# Mutating a nanobody against a GrpB family protein

The target, a GrpB family protein from Bacillales: MRKVDVEPWTTEWVMKYEAEAAMLRSIFTDQLLGIHHIGSTSVSAIGYAKPIIDILLLVRQIQDVPLYYESLRLAGYEPRGENGIAGREYFVKGHDQRTHHLHVYEPSHLQAVQHLLFRDYLIHHPLNARQYGELKRQLAALYPSDPAAYQQAKADHCQSIMNNAQQWKDMNPGG

The starting nanobody, numbered sequentially along its chain: EVQLVESGGGVVQPGGSLRLSCVASRIDYSLKNAAWYRQTPGNQRDWLATILYTGYDIYADSVKGRFTVSRDNAKNTVYLQMNSLRPEDTALYYCRDLEKGYWGQGTLVTVSS

Here is the predicted structure of the unmutated complex.
């Protein structure tokens, strides 16, 4: 059973993202339209996160992503298909000691935009980001061996953040 | 059926600027989340930028910093401001409604000296 471990935020996560992004650009080449660090490790003000680098990768044609499965496997990624989100290609890296999650979409997929919107909202609202990080730390302490209970317990707060983010249009030009 | 109508294309010299507009063909259709694409001869349509109804925007790496998408919801219009144009920006430019997947017929942009 995987433990629910959150760690203090560290610039090492940015460096791990940048190294991985460079490698992913070399695999996808002209299929790649954009690549972004997302999730809690991309927002320093959150302060705490599971040490798993979430990567959003935008491609021209989602149907062509299986052509890259062998290259991605050689890089340590295991394909998981849509994994519950239609129109996504999802990959995990690190087996039992998960290090990266890769989320691949076409840019027209609204979930891809929502990943960026969630990140950018928290970057521009550091008090909300800190509250989210404190909630995660409290829930990790409450459910240290129950990842499903951890995820379920934070779900309402994450939805509240997304609802606020979806109404946010201040001076943010986006990512 | 709804179609989007792009306008503002034309011929411009390298380094120049153009502003494209996109409206829906039916006045009773509210354009919500939208995106811009372009197509060069012999290739598929390339995504350039997305703008949500709220104004939140994202860009393809290839145009970030040169292109800006914007909207005027009172006019039900989405815009693409293209600056520092290069010959490789020559393409047919399309607007897309992300709610229903409607496309326009495109407006041609030609960048040449």
């Amino acid at each position: 059973m995987r433990k629910v471990d959150v760690e203090p935020w560290t610039t090492e996560w940015v460096m791990k993202y940048e190294a991985e992004a460079a490698m992913l650009r070399s695999i996808f080449t002209d299929q790649l339209l954009g690549i972004h660090h997302i999730g809690s490790t991309s927002v320093s003000a959150i302060g705490y996160a599971k040490p798993i680098i979430d990567i959003l990768l935008l491609v021209r044609q989602i149907q062509d992503v299986p052509l890259y499965y062998e290259s991605l496997r050689l890089a340590g990624y295991e394909p998981r298909g849509e994994n519950g989100i239609a129109g996504r290609e999802y990959f995990v890296k690190g087996h039992d000691q998960r290090t990266h999650h890769l989320h691949v979409y076409e840019p027209s997929h609204l979930q891809a935009v929502q990943h960026l919107l969630f990140r950018d909202y928290l970057i521009h609202h550091p008090l909300n980001a800190r509250q989210y990080g404190e909630l995660k730390r409290q829930l990790a302490a409450l459910y240290p061996s129950d990842p499903a209970a951890y995820q379920q317990a934070k779900a309402d707060h994450c939805q509240s953040i997304m609802n606020n983010a979806q109404q946010w249009k201040d001076m943010n030009p986006g990512g | 059926e709804v179609q989007l109508v792009e306008s503002g294309g034309g011929v411009v010299q390298p380094g120049g600027s153009l502003r494209l507009s996109c409206v829906a063909s039916r006045i009773d259709y509210s354009l919500k989340n939208a995106a811009w694409y372009r197509q060069t001869p012999g290739n598929q349509r390339d995504w350039l930028a997305t703008i949500l109804y709220t104004g939140y925007d994202i860009y393809a790496d290839s145009v970030k910093g040169r292109f800006t998408v914007s909207r005027d919801n009172a006019k039900n219009t989405v815009y693409l401001q293209m600056n520092s144009l290069r010959p490789e920006d020559t393409a047919l430019y399309y607007c897309r409604d992300l709610e229903k997947g409607y496309w326009g017929q495109g407006t041609l942009v030609t960048v040449s000296s």

Every structure and outcome here was computed by prediction, and none was measured in a laboratory.

## Ile58 to Arg

With Ile58 to Arg installed, the nanobody was predicted to be a far inferior binder. In CDR2, the isoleucine had rested against Leu116 on a target helix. The mutant had no reliable docking position, perhaps because a long, charged side chain suited that hydrophobic spot poorly. The starting design remained the running best.

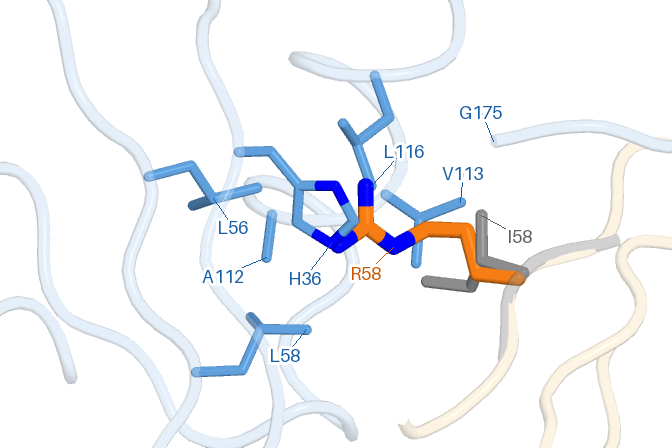
Ile58 to Arg, overlaid on the earlier pose near target Val113 and Leu116, with the old side chain gray, the new one orange and target residues blue. Here and below, any dashes link polar atoms that lie close in one sampled model; the description keeps to bonds found in a majority of the models.

## Asn33 to Ala and Asp57 to Tyr

Under Asn33 to Ala and Asp57 to Tyr, predicted binding was better. In CDR1, Ala33 only grazed the target's Leu110, where asparagine had packed, while the binder's Leu98 gained contact with that leucine. In CDR2, Tyr57, like the aspartate, merely brushed the target's C-terminal loop. Shedding polar groups may have helped, though neither mutation could be credited alone. Both were carried forward.

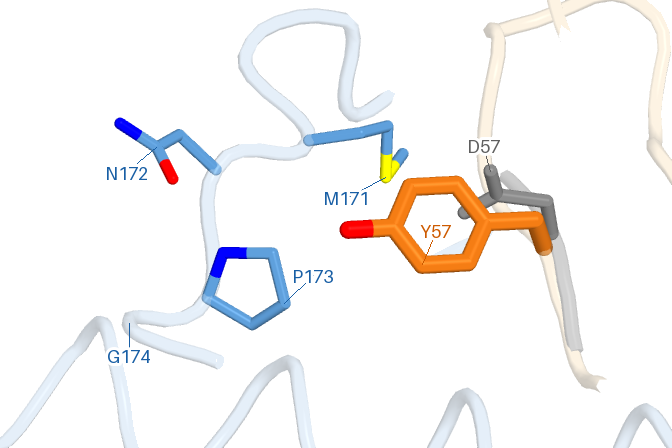
Asp57 to Tyr, beside target Met171, Asn172 and Pro173.

## Ala33 to Asn and Tyr57 to Glu

Once Ala33 to Asn and Tyr57 to Glu were made, binding was expected to decrease. Asn33 found no lasting partner, although Glu57 packed against the target's Asn172. The binder's Ile58 replaced Tyr56 against target Val113, and its Leu98 lost target Ser108 and Leu110. Those losses may have outweighed the gains, and the mutant was dropped.

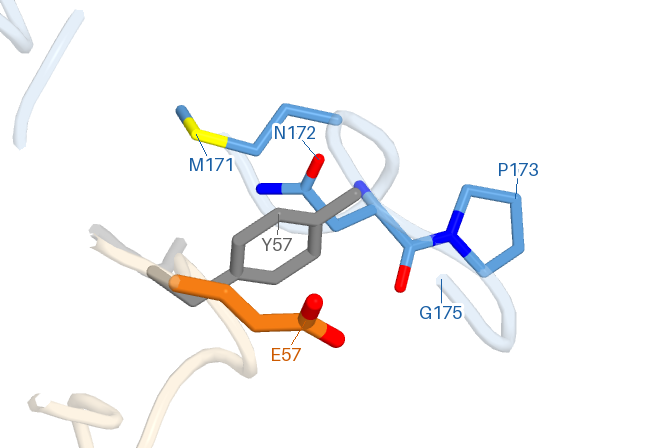
Tyr57 to Glu, beside target Asn172 and Pro173.

## Tyr56 to Ile and Glu99 to Gly

The forecast for Tyr56 to Ile with Glu99 to Gly was much worse binding, with no dependable pose. In CDR2, Tyr56 had lain across the target's Val113, Leu116, Leu117 and Met171, hydrogen bonding to Asp120 and the helix backbone. Glu99, in CDR3, had only skimmed target Leu110. Losing the ring and hydroxyl was therefore the likelier cause, and neither mutation was kept.

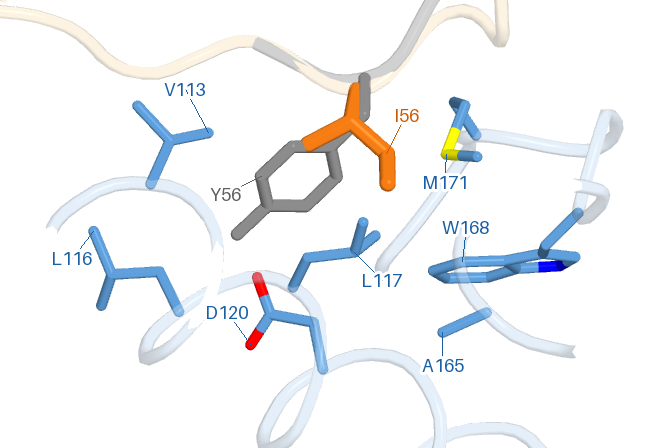
Tyr56 to Ile, overlaid on the earlier pose near target Leu116, Leu117 and Asp120.

## Leu98 to Pro

With Leu98 to Pro installed, the model predicted a superior binder. This CDR3 position kept the target's Ser108 but gave up Leu110. The binder's Tyr37 gained a hydrogen bond to Ser108, and its Thr50 gained one to the backbone of target Pro107, while contacts with target Leu58 and Leu116 thinned. Compact, rigid proline may have let the binder settle against the Pro107–Ser108 loop. The mutant became the running best.

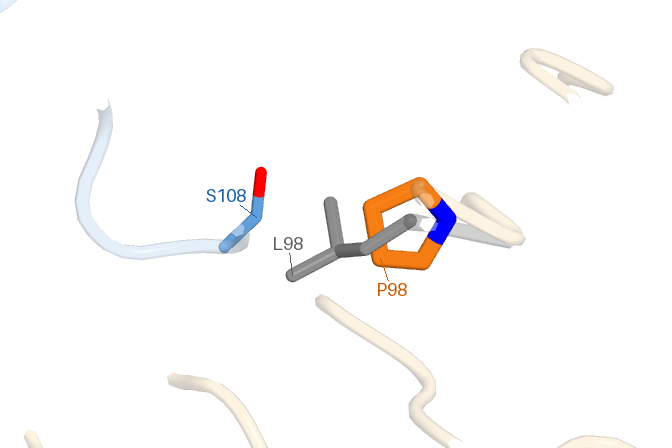
Leu98 to Pro beside target Ser108, with the old binder overlaid on the new pose.

## Lys32 to Trp

Under Lys32 to Trp, computed binding was far worse. The CDR1 lysine had leaned on the target's Leu110, whereas tryptophan made no consistent contact, and the salt bridge from binder Arg96 to target Glu106 disappeared. A bulky ring apparently could not replace a slender, flexible chain, so Lys32 stayed.

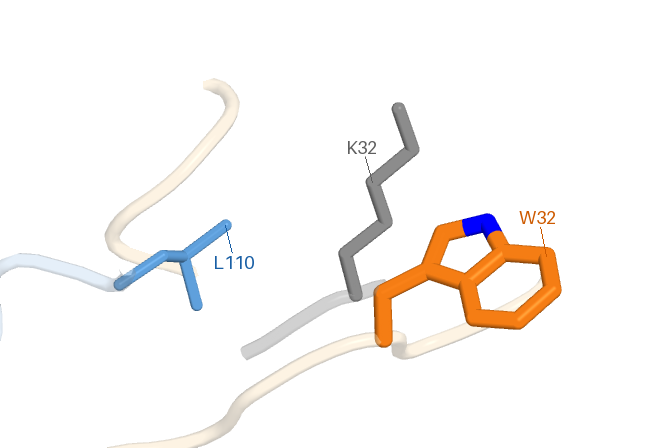
Lys32 to Trp, beside target Leu110.

## Tyr57 to Glu and Glu99 to Asp

Once Tyr57 to Glu and Glu99 to Asp were combined, binding was expected to fall sharply. Tyr57 had by then hydrogen bonded to the target's Asn172 and packed along Gly174 and Gly175, but glutamate only brushed the glycines. Position 99 grazed target Leu110 before and after. The loosened hold on the target's tail was the plausible cause, and the pair was discarded.

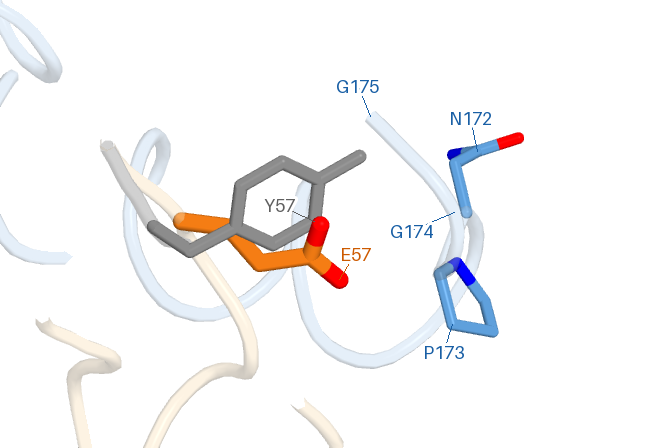
Tyr57 to Glu, beside target Asn172, Gly174 and Gly175.

## Tyr56 to Leu and Tyr59 to Phe

The short version for Tyr56 to Leu with Tyr59 to Phe: likely much worse binding. No convincing pose emerged. Leucine could supply neither Tyr56's broad ring nor its hydrogen bond to the target's Asp120, probably a greater loss than the hydroxyl of Tyr59, a CDR2 residue resting on target Gly174. Both tyrosines stayed.

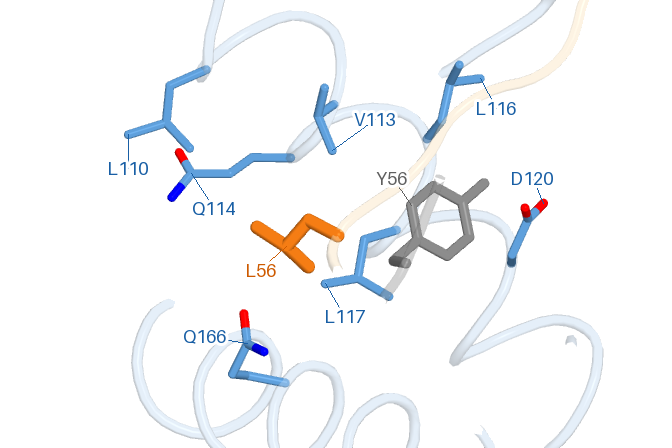
Tyr56 to Leu, near target Val113, Leu116, Leu117 and Asp120.

## Thr54 to Ile and Tyr59 to Gln

With Thr54 to Ile and Tyr59 to Gln installed, the nanobody was predicted to bind better. In CDR2, Thr54 had packed only on the target's Gln166, while isoleucine also reached Leu117 and Met171. Gln59 let go of target Gly174, and the Arg96 salt bridge lapsed, but binder Tyr56 and Ile58 regained contacts with target Leu116. Added hydrophobic packing offered a reasonable explanation, though the mutations were not separated. Both joined the running best.

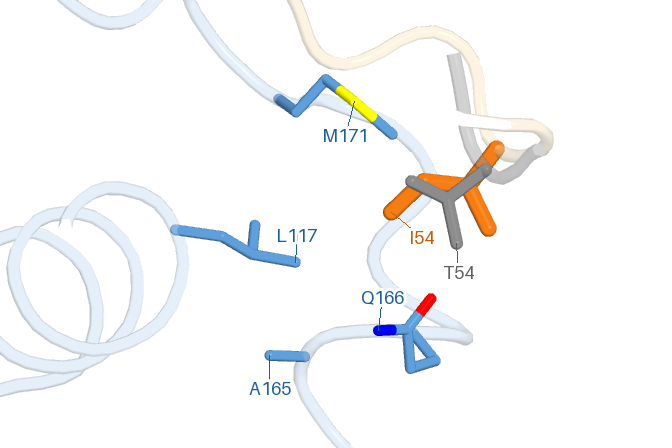
Thr54 to Ile, beside target Leu117, Gln166 and Met171.

## Tyr57 to Leu and Arg96 to Gln

Under Tyr57 to Leu and Arg96 to Gln, modelled binding was essentially unaffected. Leu57 lost the tyrosine's packing on target Pro173 and its backbone hydrogen bond with Gly174. In CDR3, Gln96 hydrogen bonded to target Ser108, which arginine had only grazed. Gains and losses may have cancelled, and the running best stood.

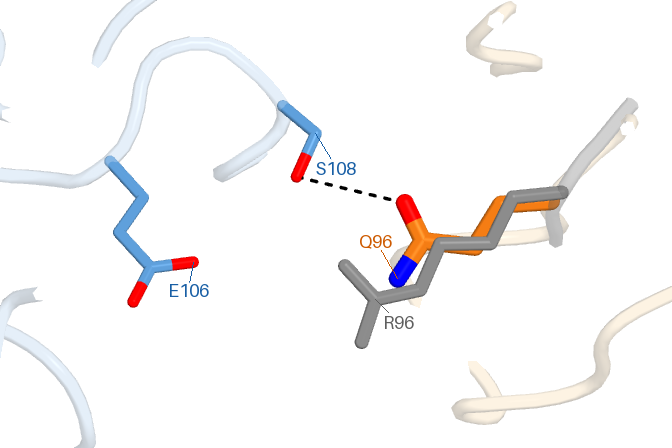
Arg96 to Gln, beside target Glu106 and Ser108.

## Ile58 to Thr

Once Ile58 to Thr was introduced, binding was expected to decrease. Isoleucine had spanned the target's Val113, Leu116 and Gly174, whereas the smaller, more polar threonine kept only Leu116. Together with the arginine mutant, this suggested a site preferring a nonpolar side chain. Ile58 was retained.

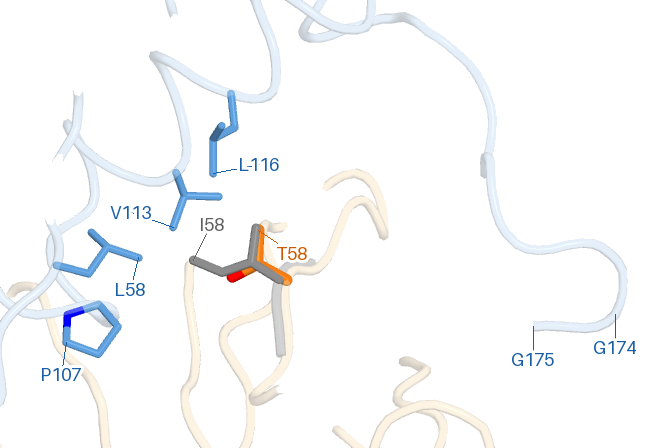
Ile58 to Thr, near target Val113, Leu116 and Gly174.

## Glu99 to Ala

The short version for Glu99 to Ala: likely no change in binding. Packing on the target's Leu110 dwindled to a light touch, while binder Arg96 gained a hydrogen bond to target Ser108. The glutamate thus seemed dispensable, but the mutation was not adopted.

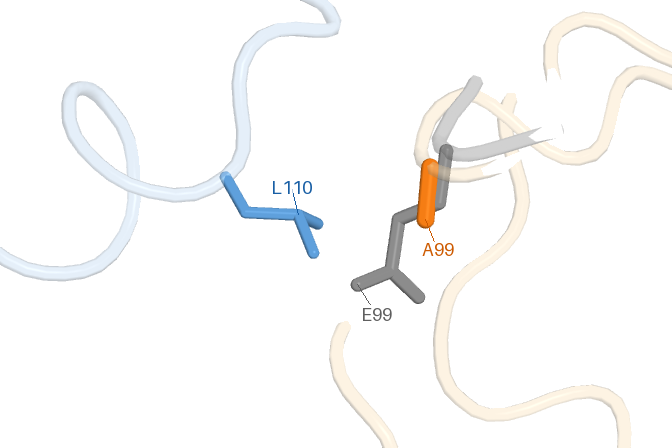
Glu99 to Ala, beside target Leu110.

## Leu52 to Gln and Ile54 to Leu

With Leu52 to Gln and Ile54 to Leu installed, the prediction was a far inferior binder. Polar Gln52 lost the CDR2 leucine's packing on target Val113. Leu54, branched differently from isoleucine, left target Leu117 and Met171 and lay against Gln166 and Gln167. The hydrogen bond from framework Gln44 to target Gln61 also vanished. Either mutation could have disrupted the hydrophobic fit, and neither was kept.

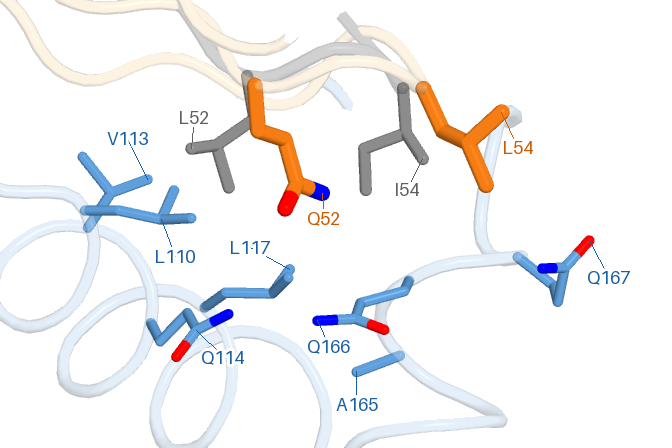
Leu52 to Gln and Ile54 to Leu, near target Val113, Leu117 and Gln166.

## Tyr56 to Asp

Under Tyr56 to Asp, predicted binding was far worse, and no trustworthy pose remained. Aspartate removed the ring from the target's hydrophobic patch and would have brought negative charge near its Asp120. This single mutation supported the reading that the earlier isoleucine and leucine mutants had suffered from losing Tyr56. The tyrosine stayed.

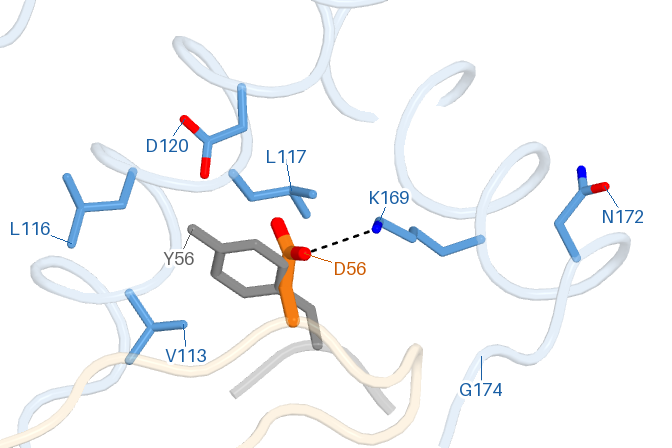
Tyr56 to Asp, near target Leu116, Leu117 and Asp120.

## Ile54 to Thr and Tyr57 to Glu

Once Ile54 to Thr and Tyr57 to Glu were paired, binding was expected to decline. Thr54 held the target's Gln166 but lost Leu117 and Met171, and Glu57 lost Pro173 and Gly174. Binder Ala33 and Glu99 also slipped off target Leu110. Reduced packing at either mutated position could have been responsible, and the running best stood.

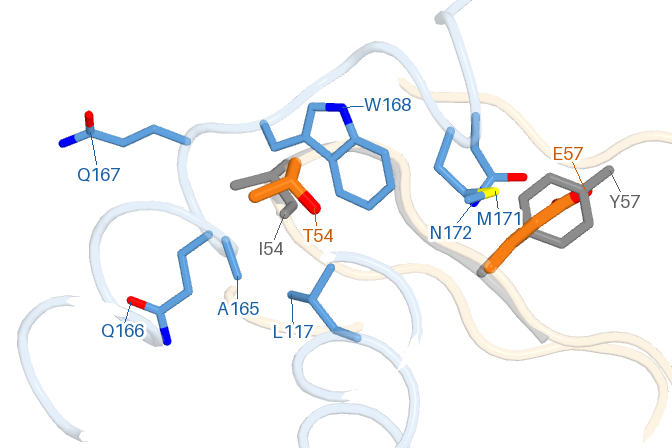
Ile54 to Thr and Tyr57 to Glu, near target Leu117, Gln166, Met171 and Asn172.

## What the target wants from a binder

The overall best design carried Asn33 to Ala, Thr54 to Ile, Asp57 to Tyr, Tyr59 to Gln and Leu98 to Pro. It had a confidently modelled interface and was predicted to bind far better than the start.

Its sequence: EVQLVESGGGVVQPGGSLRLSCVASRIDYSLKAAAWYRQTPGNQRDWLATILYIGYYIQADSVKGRFTVSRDNAKNTVYLQMNSLRPEDTALYYCRDPEKGYWGQGTLVTVSS

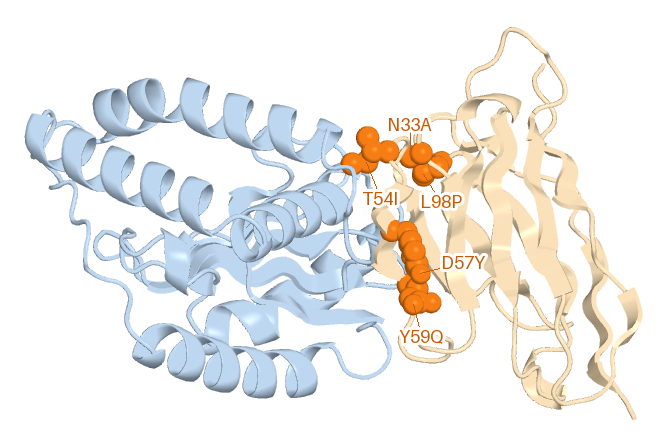
The final complex, with the target pale blue, the binder pale orange and side chains that differ from the start as orange spheres.

The predictions favored a CDR2 built around Tyr56, its ring covering the target's Val113, Leu116, Leu117 and Met171 while it hydrogen bonded to Asp120. Nonpolar Leu52, Ile54 and Ile58 completed that patch, although only Ile58 was tested alone. Elsewhere they favored Pro98 at the target's Pro107–Ser108 loop, supported by hydrogen bonds from binder Tyr37 and Thr50, and Lys32 over tryptophan. Framework Asp46 and Gln44, never mutated, paired with target Arg60 and Gln61. Binder position 99 tolerated alanine.

The predictions argued against replacing Tyr56, placing polar or charged side chains at binder position 58, or adding a bulky ring at 32. Less firmly, since these always accompanied other mutations, they disfavored polar residues at 52 and 54 and glutamate at 57.